A nanobody against a YCII-related domain protein from Alphaproteobacteria

What does this site ask of a binder? It is mostly helical surface, and it mixes chemistries at close quarters. Small nonpolar side chains and an exposed tryptophan offer a greasy patch, acidic residues sit beside it, and serines and an arginine lie further out. A binder has to cover the nonpolar part without burying charge unpaired, and still satisfy the polar groups around it.

The target is a YCII-related domain-containing protein: MKKELPMIFVCPSEYLKEITADALDAHRSWLRAAVSSADVISAGRRDPATGGVIVLRAADAASAHRFLEGDPFTSGGFARYDCIGYNPTMGDLQG
The starting binder, a nanobody: EVQLVESGGGLVQAGGSLRLSCVASGIDVSTNLMAWYRQPPGNERDWVATIFKESTYYADSVKGRFTVSRDNAKNTLYLQMNSLEPEDTATYYCWDGTNHIWGQGTLVTVSS

Modelled complex:
Amino acid sequence: MKKELPMIFVCPSEYLKEITADALDAHRSWLRAAVSSADVISAGRRDPATGGVIVLRAADAASAHRFLEGDPFTSGGFARYDCIGYNPTMGDLQG
Amino acid sequence: EVQLVESGGGLVQAGGSLRLSCVASGIDVSTNLMAWYRQPPGNERDWVATIFKESTYYADSVKGRFTVSRDNAKNTLYLQMNSLEPEDTATYYCWDGTNHIWGQGTLVTVSS
């Protein structure tokens, strides 16, 4: 039985308020778990640093946003994510 | 060995309350990022609430009704659920985000 083919979502965020040290620690803890479970492929800060980017695998946009609800940055009102989905056909992330 | 064991689930009528417990061994709930998730029948797992250090975070659907807390002496995480609605019916899971460990879940059924 074949598993559902995951899309990739590039999820840039915008900071909505100053990131506190506690929020950053919570976010990083959550993010480490997400990388360990392979839900998140890559994450980093934007340049310029007006927010971040999380690259994740999900079945659809609703699932990607549902996943990001668990991020302390989202739930604490520190950042808002958009998600841009695509099916990788070329490159190292090709599925 | 790390284990998380949820309890406190059951059948309750709408408007009622339940308190879920998650007893941890092999980790320290006071220092870890701990959360509750739930999986409604036939649906994906949804985030419910997180506690980390002195901060708590809640999904919009449960704000004002649910409270996450912990008792460090008992190494136990709690979820107090008030004003329960049928849409809260799910298997509730305790999650240690620091070690990426899940409990086995406890079923909550809210009847009309």

Residues are counted sequentially along each chain, not by an antibody numbering scheme. The structures are computed models, and computation alone, not measurement, decided whether each change helped, hurt or left binding as it was.

How does the starting nanobody sit on the target? In the model, L33 in CDR1 covers the target's A26, S29 and W30, and W95 in CDR3 covers W30 and A33. In CDR2, F52 lies on D25 and A26, K53 pairs with D25, and Y57 meets P72, S75 and G76. H100 in CDR3 rests on S37. From the framework, E44 and D46 form salt bridges with the target's R66, and W47 covers E69, G70 and S75.

What happens in trial 1, when V29I, F52Y and Y57W are made together? V29, in CDR1, has no steady contact; F52 and Y57 are the CDR2 aromatics just described.
Result: Predicted binding is stronger, and all three substitutions enter the template. Y52 now reaches D22 as well as D25 and A26, W57 adds A26 to its contacts, and K53 also pairs with D22. A plausible reason is more aromatic surface plus a polar hydroxyl near acidic residues, though the three effects cannot be separated.

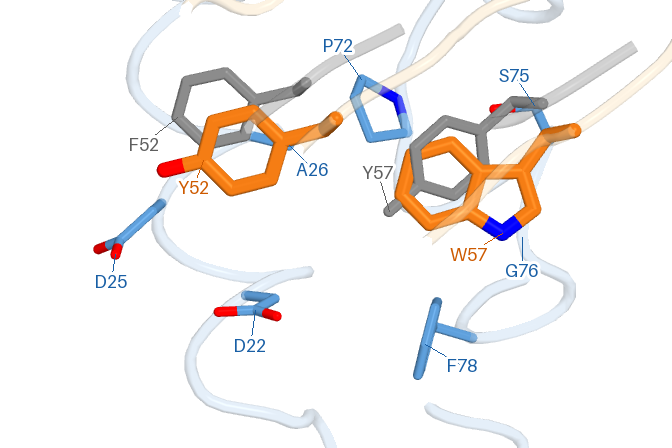
Close-up of Y57W and F52Y, with old side chains gray, new ones orange, and the target's D22, D25, A26, P72, S75, G76 and F78 blue. These views use one predicted model apiece and draw its polar contacts as dashes; the text goes by what most predictions agree on, which may be fewer bonds.

What does trial 2 do with T31S in CDR1 and S55Y in CDR2? Neither T31 nor S55 has a steady contact with the target.
Result: The pair is computed to be favorable, and both substitutions are kept. S31 still touches nothing steadily, while Y55 lies against the target's D22 and hydrogen-bonds to it. The likely gain is a polar aromatic where a small side chain fell short, but the pair was not split.

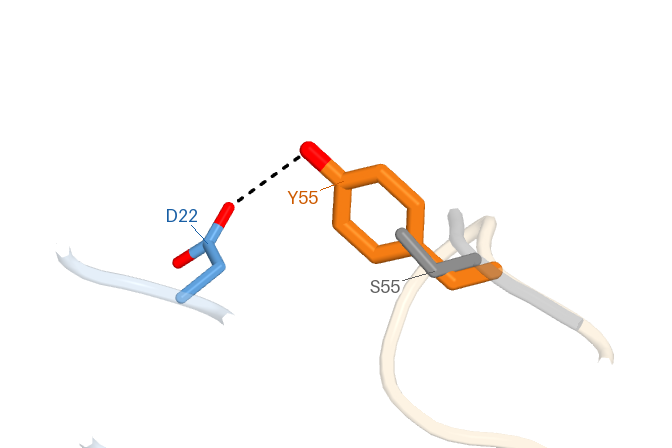
Close-up of S55Y beside the target's D22.

Can smaller or reshaped side chains serve in trial 3, which combines L33I, Y52S and G97S? In the template L33 covers A26, S29, W30 and P72, Y52 covers D22, D25 and A26, and G97 in CDR3 only grazes S29 and A33.
Result: Predicted binding is much weaker, so the template stands. The model gives no reliable placement, so new contacts cannot be read. Serine's loss of aromatic surface at 52 may contribute, but the blame cannot be divided.

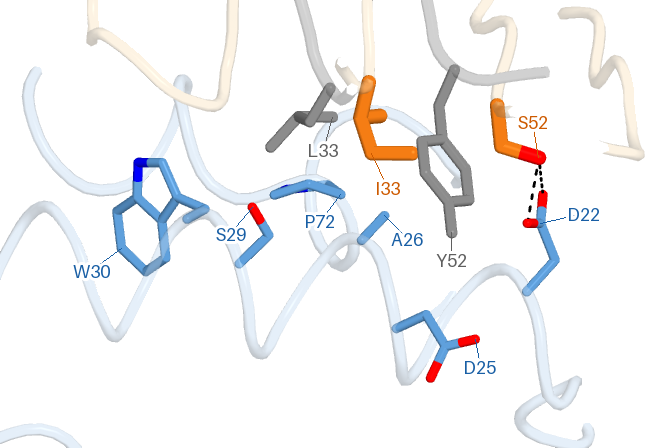
Close-up of L33I and Y52S near the target's D22, D25, A26, S29, W30 and P72.

How does trial 4 fare with L33K, Y52L and Y55K? The substitutions replace L33 on its nonpolar patch, Y52 beside D22, D25 and A26, and Y55 with its hydrogen bond to D22.
Result: The variant is far less likely to bind, by the model, and is dropped. Its pose is too uncertain to interpret. One inference is that a charged lysine at 33 suits the surface around A26 and W30 poorly, whatever lysine might offer D22 from position 55.

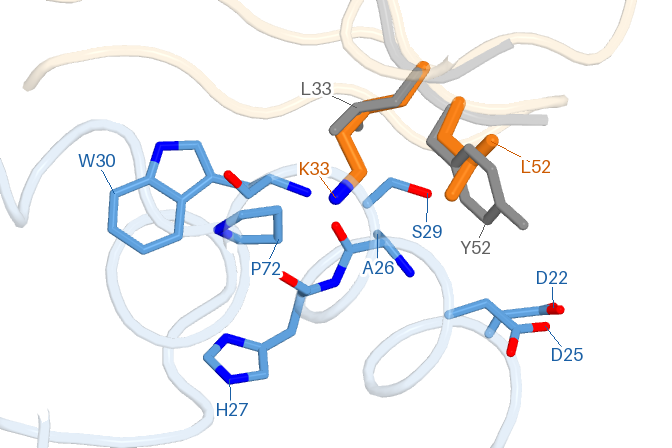
Close-up of L33K and Y52L, laid onto the earlier design's pose, near the target's D22, D25, A26, H27, S29, W30 and P72.

What does trial 5 show with L33I, W57Y and G97F? Here L33 and G97 have the contacts already given, and W57 covers the target's A26, P72, S75 and G76.
Result: The combination is computed to be strongly unfavorable, and the template is unchanged. No dependable contacts emerge. Phenylalanine is far bulkier than glycine, which may disturb CDR3, but the other two substitutions could matter as much.

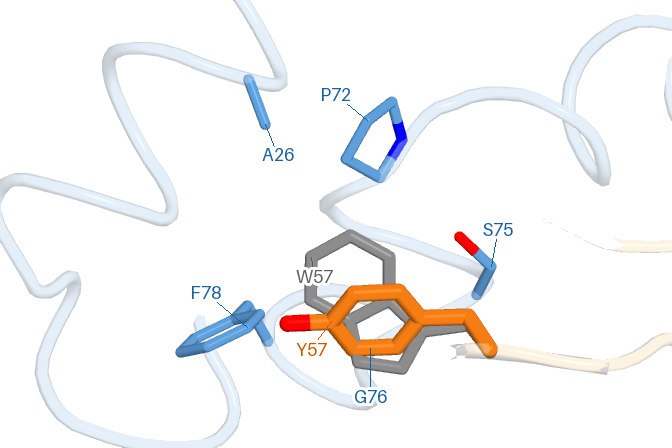
Close-up of W57Y, laid onto the earlier design's pose, near the target's A26, P72, S75, G76 and F78.

Does a flexible, nonpolar side chain work at 52 in trial 6, with L33V, Y52M and G97S? L33 lies on A26, S29, W30 and P72, Y52 on D22, D25 and A26, and G97 sits at the edge of S29 and A33.
Result: Predicted binding is greatly reduced; nothing is carried forward. The modelled interface is not trustworthy enough to list contacts. Valine is smaller than leucine and methionine lacks tyrosine's hydroxyl, so lost coverage and lost polarity are both possible causes.

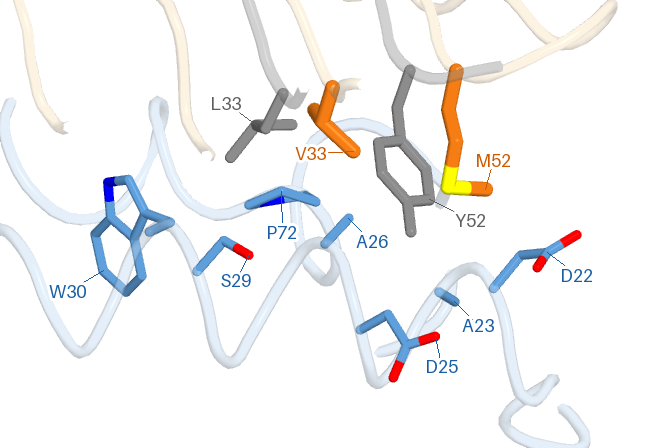
Close-up of L33V and Y52M near the target's D22, A23, D25, A26, S29, W30 and P72.

What if CDR2 gives up three aromatics at once, as in trial 7, with Y52S, Y55G and W57L? Y52 and Y55 both meet D22, Y52 also covers D25 and A26, and W57 covers A26, P72, S75 and G76.
Result: By the model, this variant is much less likely to bind, and the template stays. The contacts are unresolved. Losing so much aromatic surface is a reasonable explanation, though it does not rank the three positions.

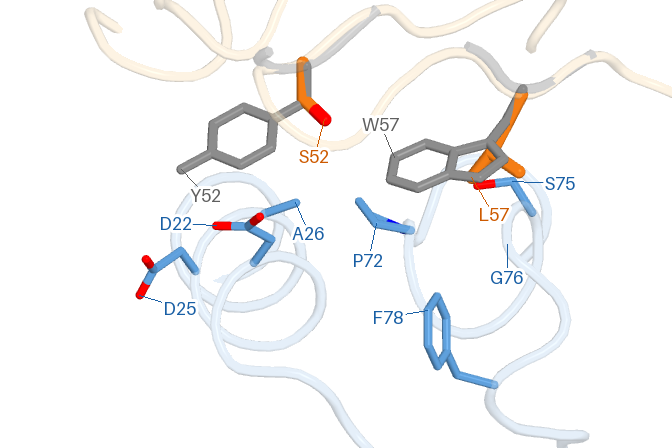
Close-up of W57L and Y52S, laid onto the earlier design's pose, near the target's D22, D25, A26, P72, S75, G76 and F78.

Is the ring at 55 enough without its hydroxyl in trial 8, which makes L33V, Y52L and Y55F? Y55 hydrogen-bonds to D22, while L33 and Y52 cover the neighboring helix surface around A26.
Result: Predicted binding is far weaker, and the substitutions are discarded. The model is unsure where the variant sits. Two hydroxyls near acidic residues are gone, a likely cost, but L33V confuses the test.

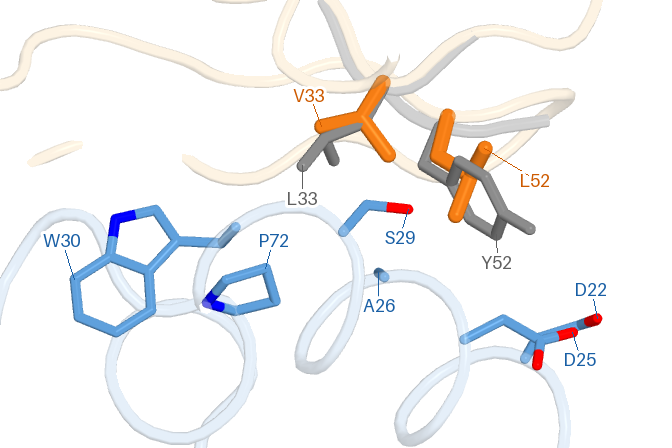
Close-up of L33V and Y52L, laid onto the earlier design's pose, near the target's D22, D25, A26, S29, W30 and P72.

What follows in trial 9 from a larger aromatic and a new charge, Y55W with G97R? Y55 contacts D22, and G97 only skims S29 and A33.
Result: This pair is computed to be highly unfavorable, leaving the template as it was. No contacts can be assigned with confidence. Arginine puts bulk and charge where glycine had neither, a plausible problem, but Y55W may share the responsibility.

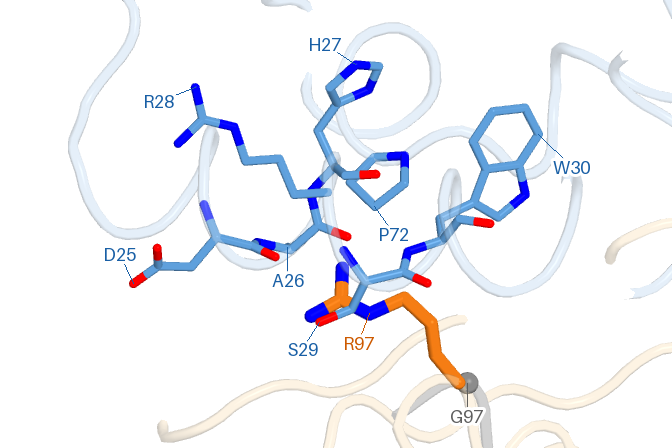
Close-up of G97R, laid onto the earlier design's pose, near the target's D25, A26, H27, R28, S29, W30 and P72.

What does H100N do on its own in trial 10? H100, in CDR3, touches the target's R32 and A33 and hydrogen-bonds to the backbone of A33.
Result: Predicted binding is improved, and N100 joins the template. It keeps the A33 contact and backbone hydrogen bond and adds a hydrogen bond to S37, while the R32 contact goes and W57 no longer touches A26. Asparagine's compact, polar side chain probably suits this spot, and here the credit belongs to one substitution.

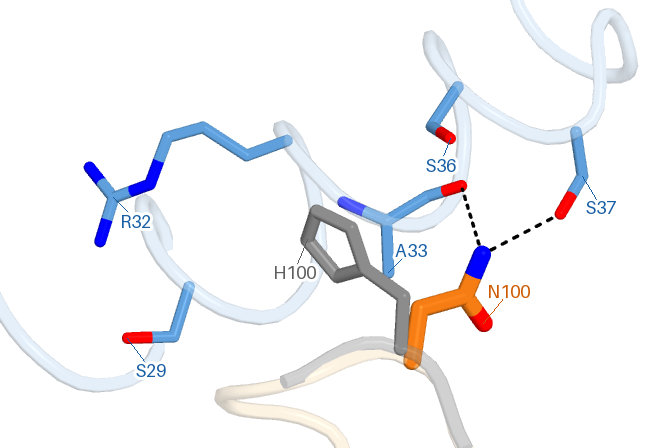
Close-up of H100N near the target's S29, R32, A33, S36 and S37.

Can the contacts with D22 be rebuilt in trial 11, using K53H and Y55R? K53 forms a salt bridge with D22, and Y55 hydrogen-bonds to the same residue.
Result: The variant is far less likely to bind, by the model, and is set aside. H53 only brushes D22, R55 finds no steady partner, and N100 loses its hydrogen bonds to A33 and S37. Positive charge at 55 evidently does not guarantee a salt bridge; the loss of lysine's charge at 53 may also hurt.

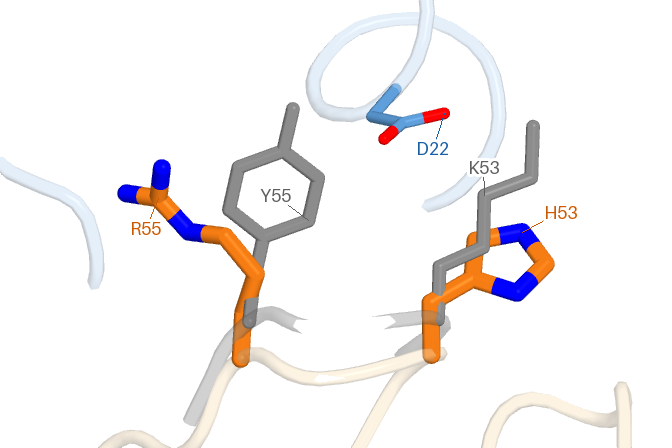
Close-up of Y55R and K53H near the target's D22.

What does reversing the charge at 53 do in trial 12, where K53E comes with N100H? K53 pairs with D22, and N100 hydrogen-bonds to S37 and the backbone of A33.
Result: Predicted binding is sharply reduced, and the template holds. The pose is too doubtful for a contact list. Glutamate near D22 would set like charges against each other, a likely penalty, though the return to histidine may add to it.

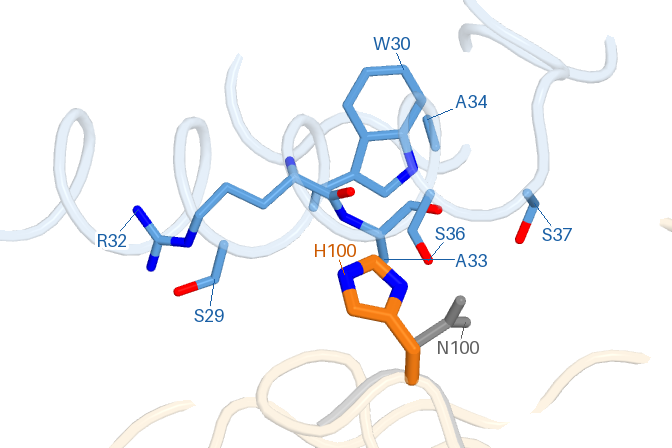
Close-up of N100H, laid onto the earlier design's pose, near the target's S29, W30, R32, A33, A34, S36 and S37.

How does trial 13 respond to L33M, Y52L and N100Y? L33 and Y52 cover the surface around A26, and N100 makes its two hydrogen bonds to A33 and S37.
Result: The set is computed to be very unfavorable, so none of it is kept. Contacts remain undefined. Tyrosine is much larger than asparagine and may not fit its place, but this trial cannot isolate that effect.

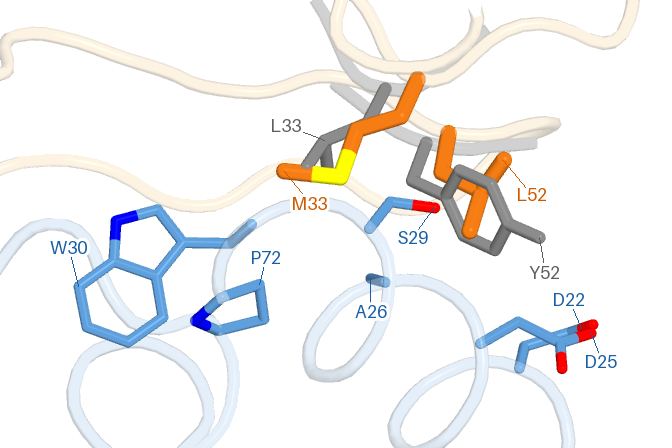
Close-up of L33M and Y52L near the target's D22, D25, A26, S29, W30 and P72.

What if three positions regain their starting residues in trial 14, through Y52F, W57Y and N100H? Y52 covers D22, D25 and A26, W57 covers P72, S75 and G76, and N100 bonds with A33 and S37.
Result: Predicted binding is much weaker, and the template is retained. The model cannot settle the interface. Less polarity at 52 and less aromatic surface at 57 fit the loss, without showing which matters most.

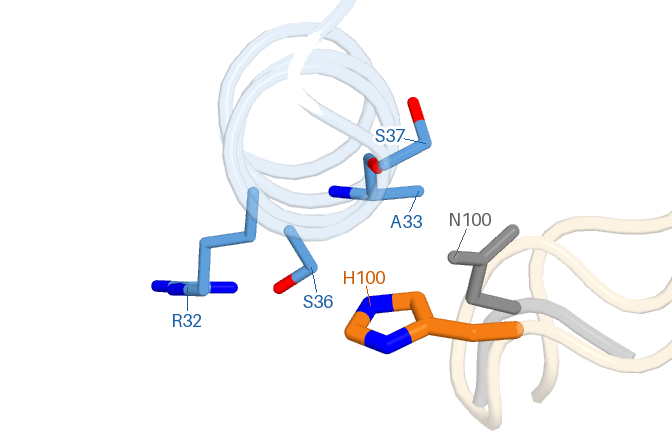
Close-up of N100H near the target's R32, A33, S36 and S37.

Does threonine, small but still polar, serve at 52 in trial 15, with Y52T and G97S? Y52 covers D22, D25 and A26, while G97 has only marginal contact with S29 and A33.
Result: By the model the pair is far less likely to bind, and the template does not change. The new contacts are unclear. A hydroxyl without an aromatic ring may be insufficient at 52, though G97S is not excluded as a cause.

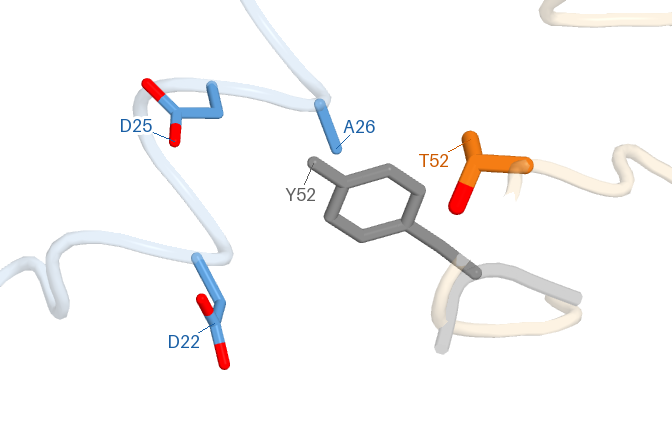
Close-up of Y52T near the target's D22, D25 and A26.

What does trial 16 reveal with D28T, W57Y and N100H? D28, in CDR1, has no steady contact; W57 touches P72, S75 and G76, and N100 holds A33 and S37.
Result: Predicted binding falls a long way, and the template remains. T28 still makes no steady contact, Y57 keeps S75 and G76 but loses P72, and H100 regains R32 while losing its hydrogen bond to S37. Those losses fit the outcome but may not explain all of it.

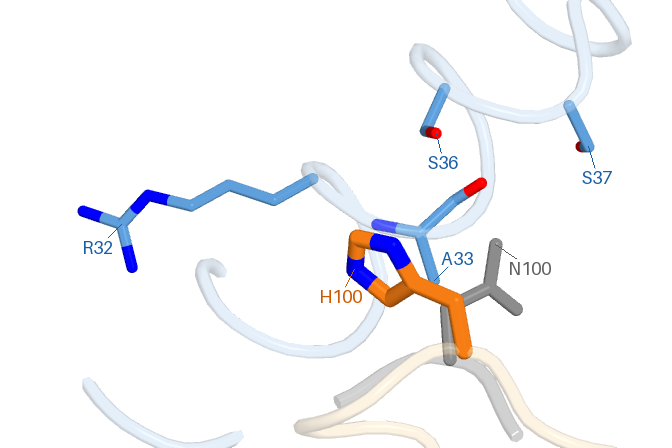
Close-up of N100H near the target's R32, A33, S36 and S37.

Can a nonpolar side chain replace N100 in trial 17, where N100L is made alone? N100 touches A33, hydrogen-bonds to its backbone and hydrogen-bonds to S37.
Result: This single substitution is computed to be strongly unfavorable and is rejected. L100 still covers A33 but has neither hydrogen bond, and L33 and W57 both lose P72. Leucine cannot form side-chain hydrogen bonds, which is the likeliest reason.

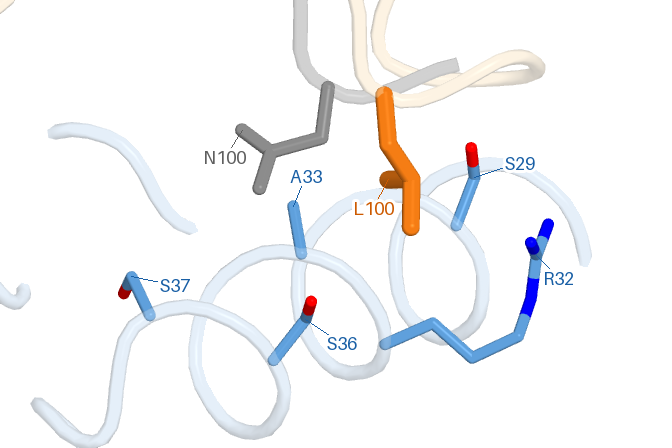
Close-up of N100L near the target's S29, R32, A33, S36 and S37.

Which design is best overall? It is the template set in trial 10, carrying V29I, T31S, F52Y, S55Y, Y57W and H100N, and its predicted binding is far stronger than the start's.
The final binder: EVQLVESGGGLVQAGGSLRLSCVASGIDISSNLMAWYRQPPGNERDWVATIYKEYTWYADSVKGRFTVSRDNAKNTLYLQMNSLEPEDTATYYCWDGTNNIWGQGTLVTVSS

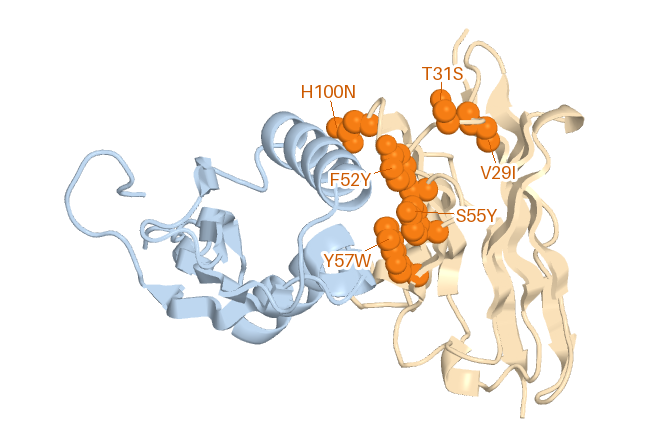
The whole final complex, with the target pale blue, the binder pale orange, and side chains that differ from the start shown as orange spheres.

What does this target want from a binder? The predictions favor a nonpolar L33 and an aromatic W95 over the target's A26, W30 and A33; every replacement tried at 33 came in a losing combination, and W95 was never varied. At 52 and 55 they favor tyrosine, which pairs an aromatic ring with polarity near D22 and D25. Tryptophan at 57 is preferred for P72, S75 and G76, and a positive K53 suits D22. These CDR2 lessons rest on combined substitutions, so their individual weights stay uncertain.

Position 100 gives the clearest lesson: a small polar asparagine that can hydrogen-bond to S37 and the backbone of A33 is favored over histidine and leucine, each compared directly. The framework residues E44 and D46, facing R66, and W47, near G70, look worth keeping, though they were untested. What to avoid, on this evidence, is negative charge at 53, loss of the aromatics in CDR2, and probably any side chain at 97, where serine, phenylalanine and arginine all appeared only in losing sets. E54 lies close to D22 with the same charge, a possible weak point that no trial examined.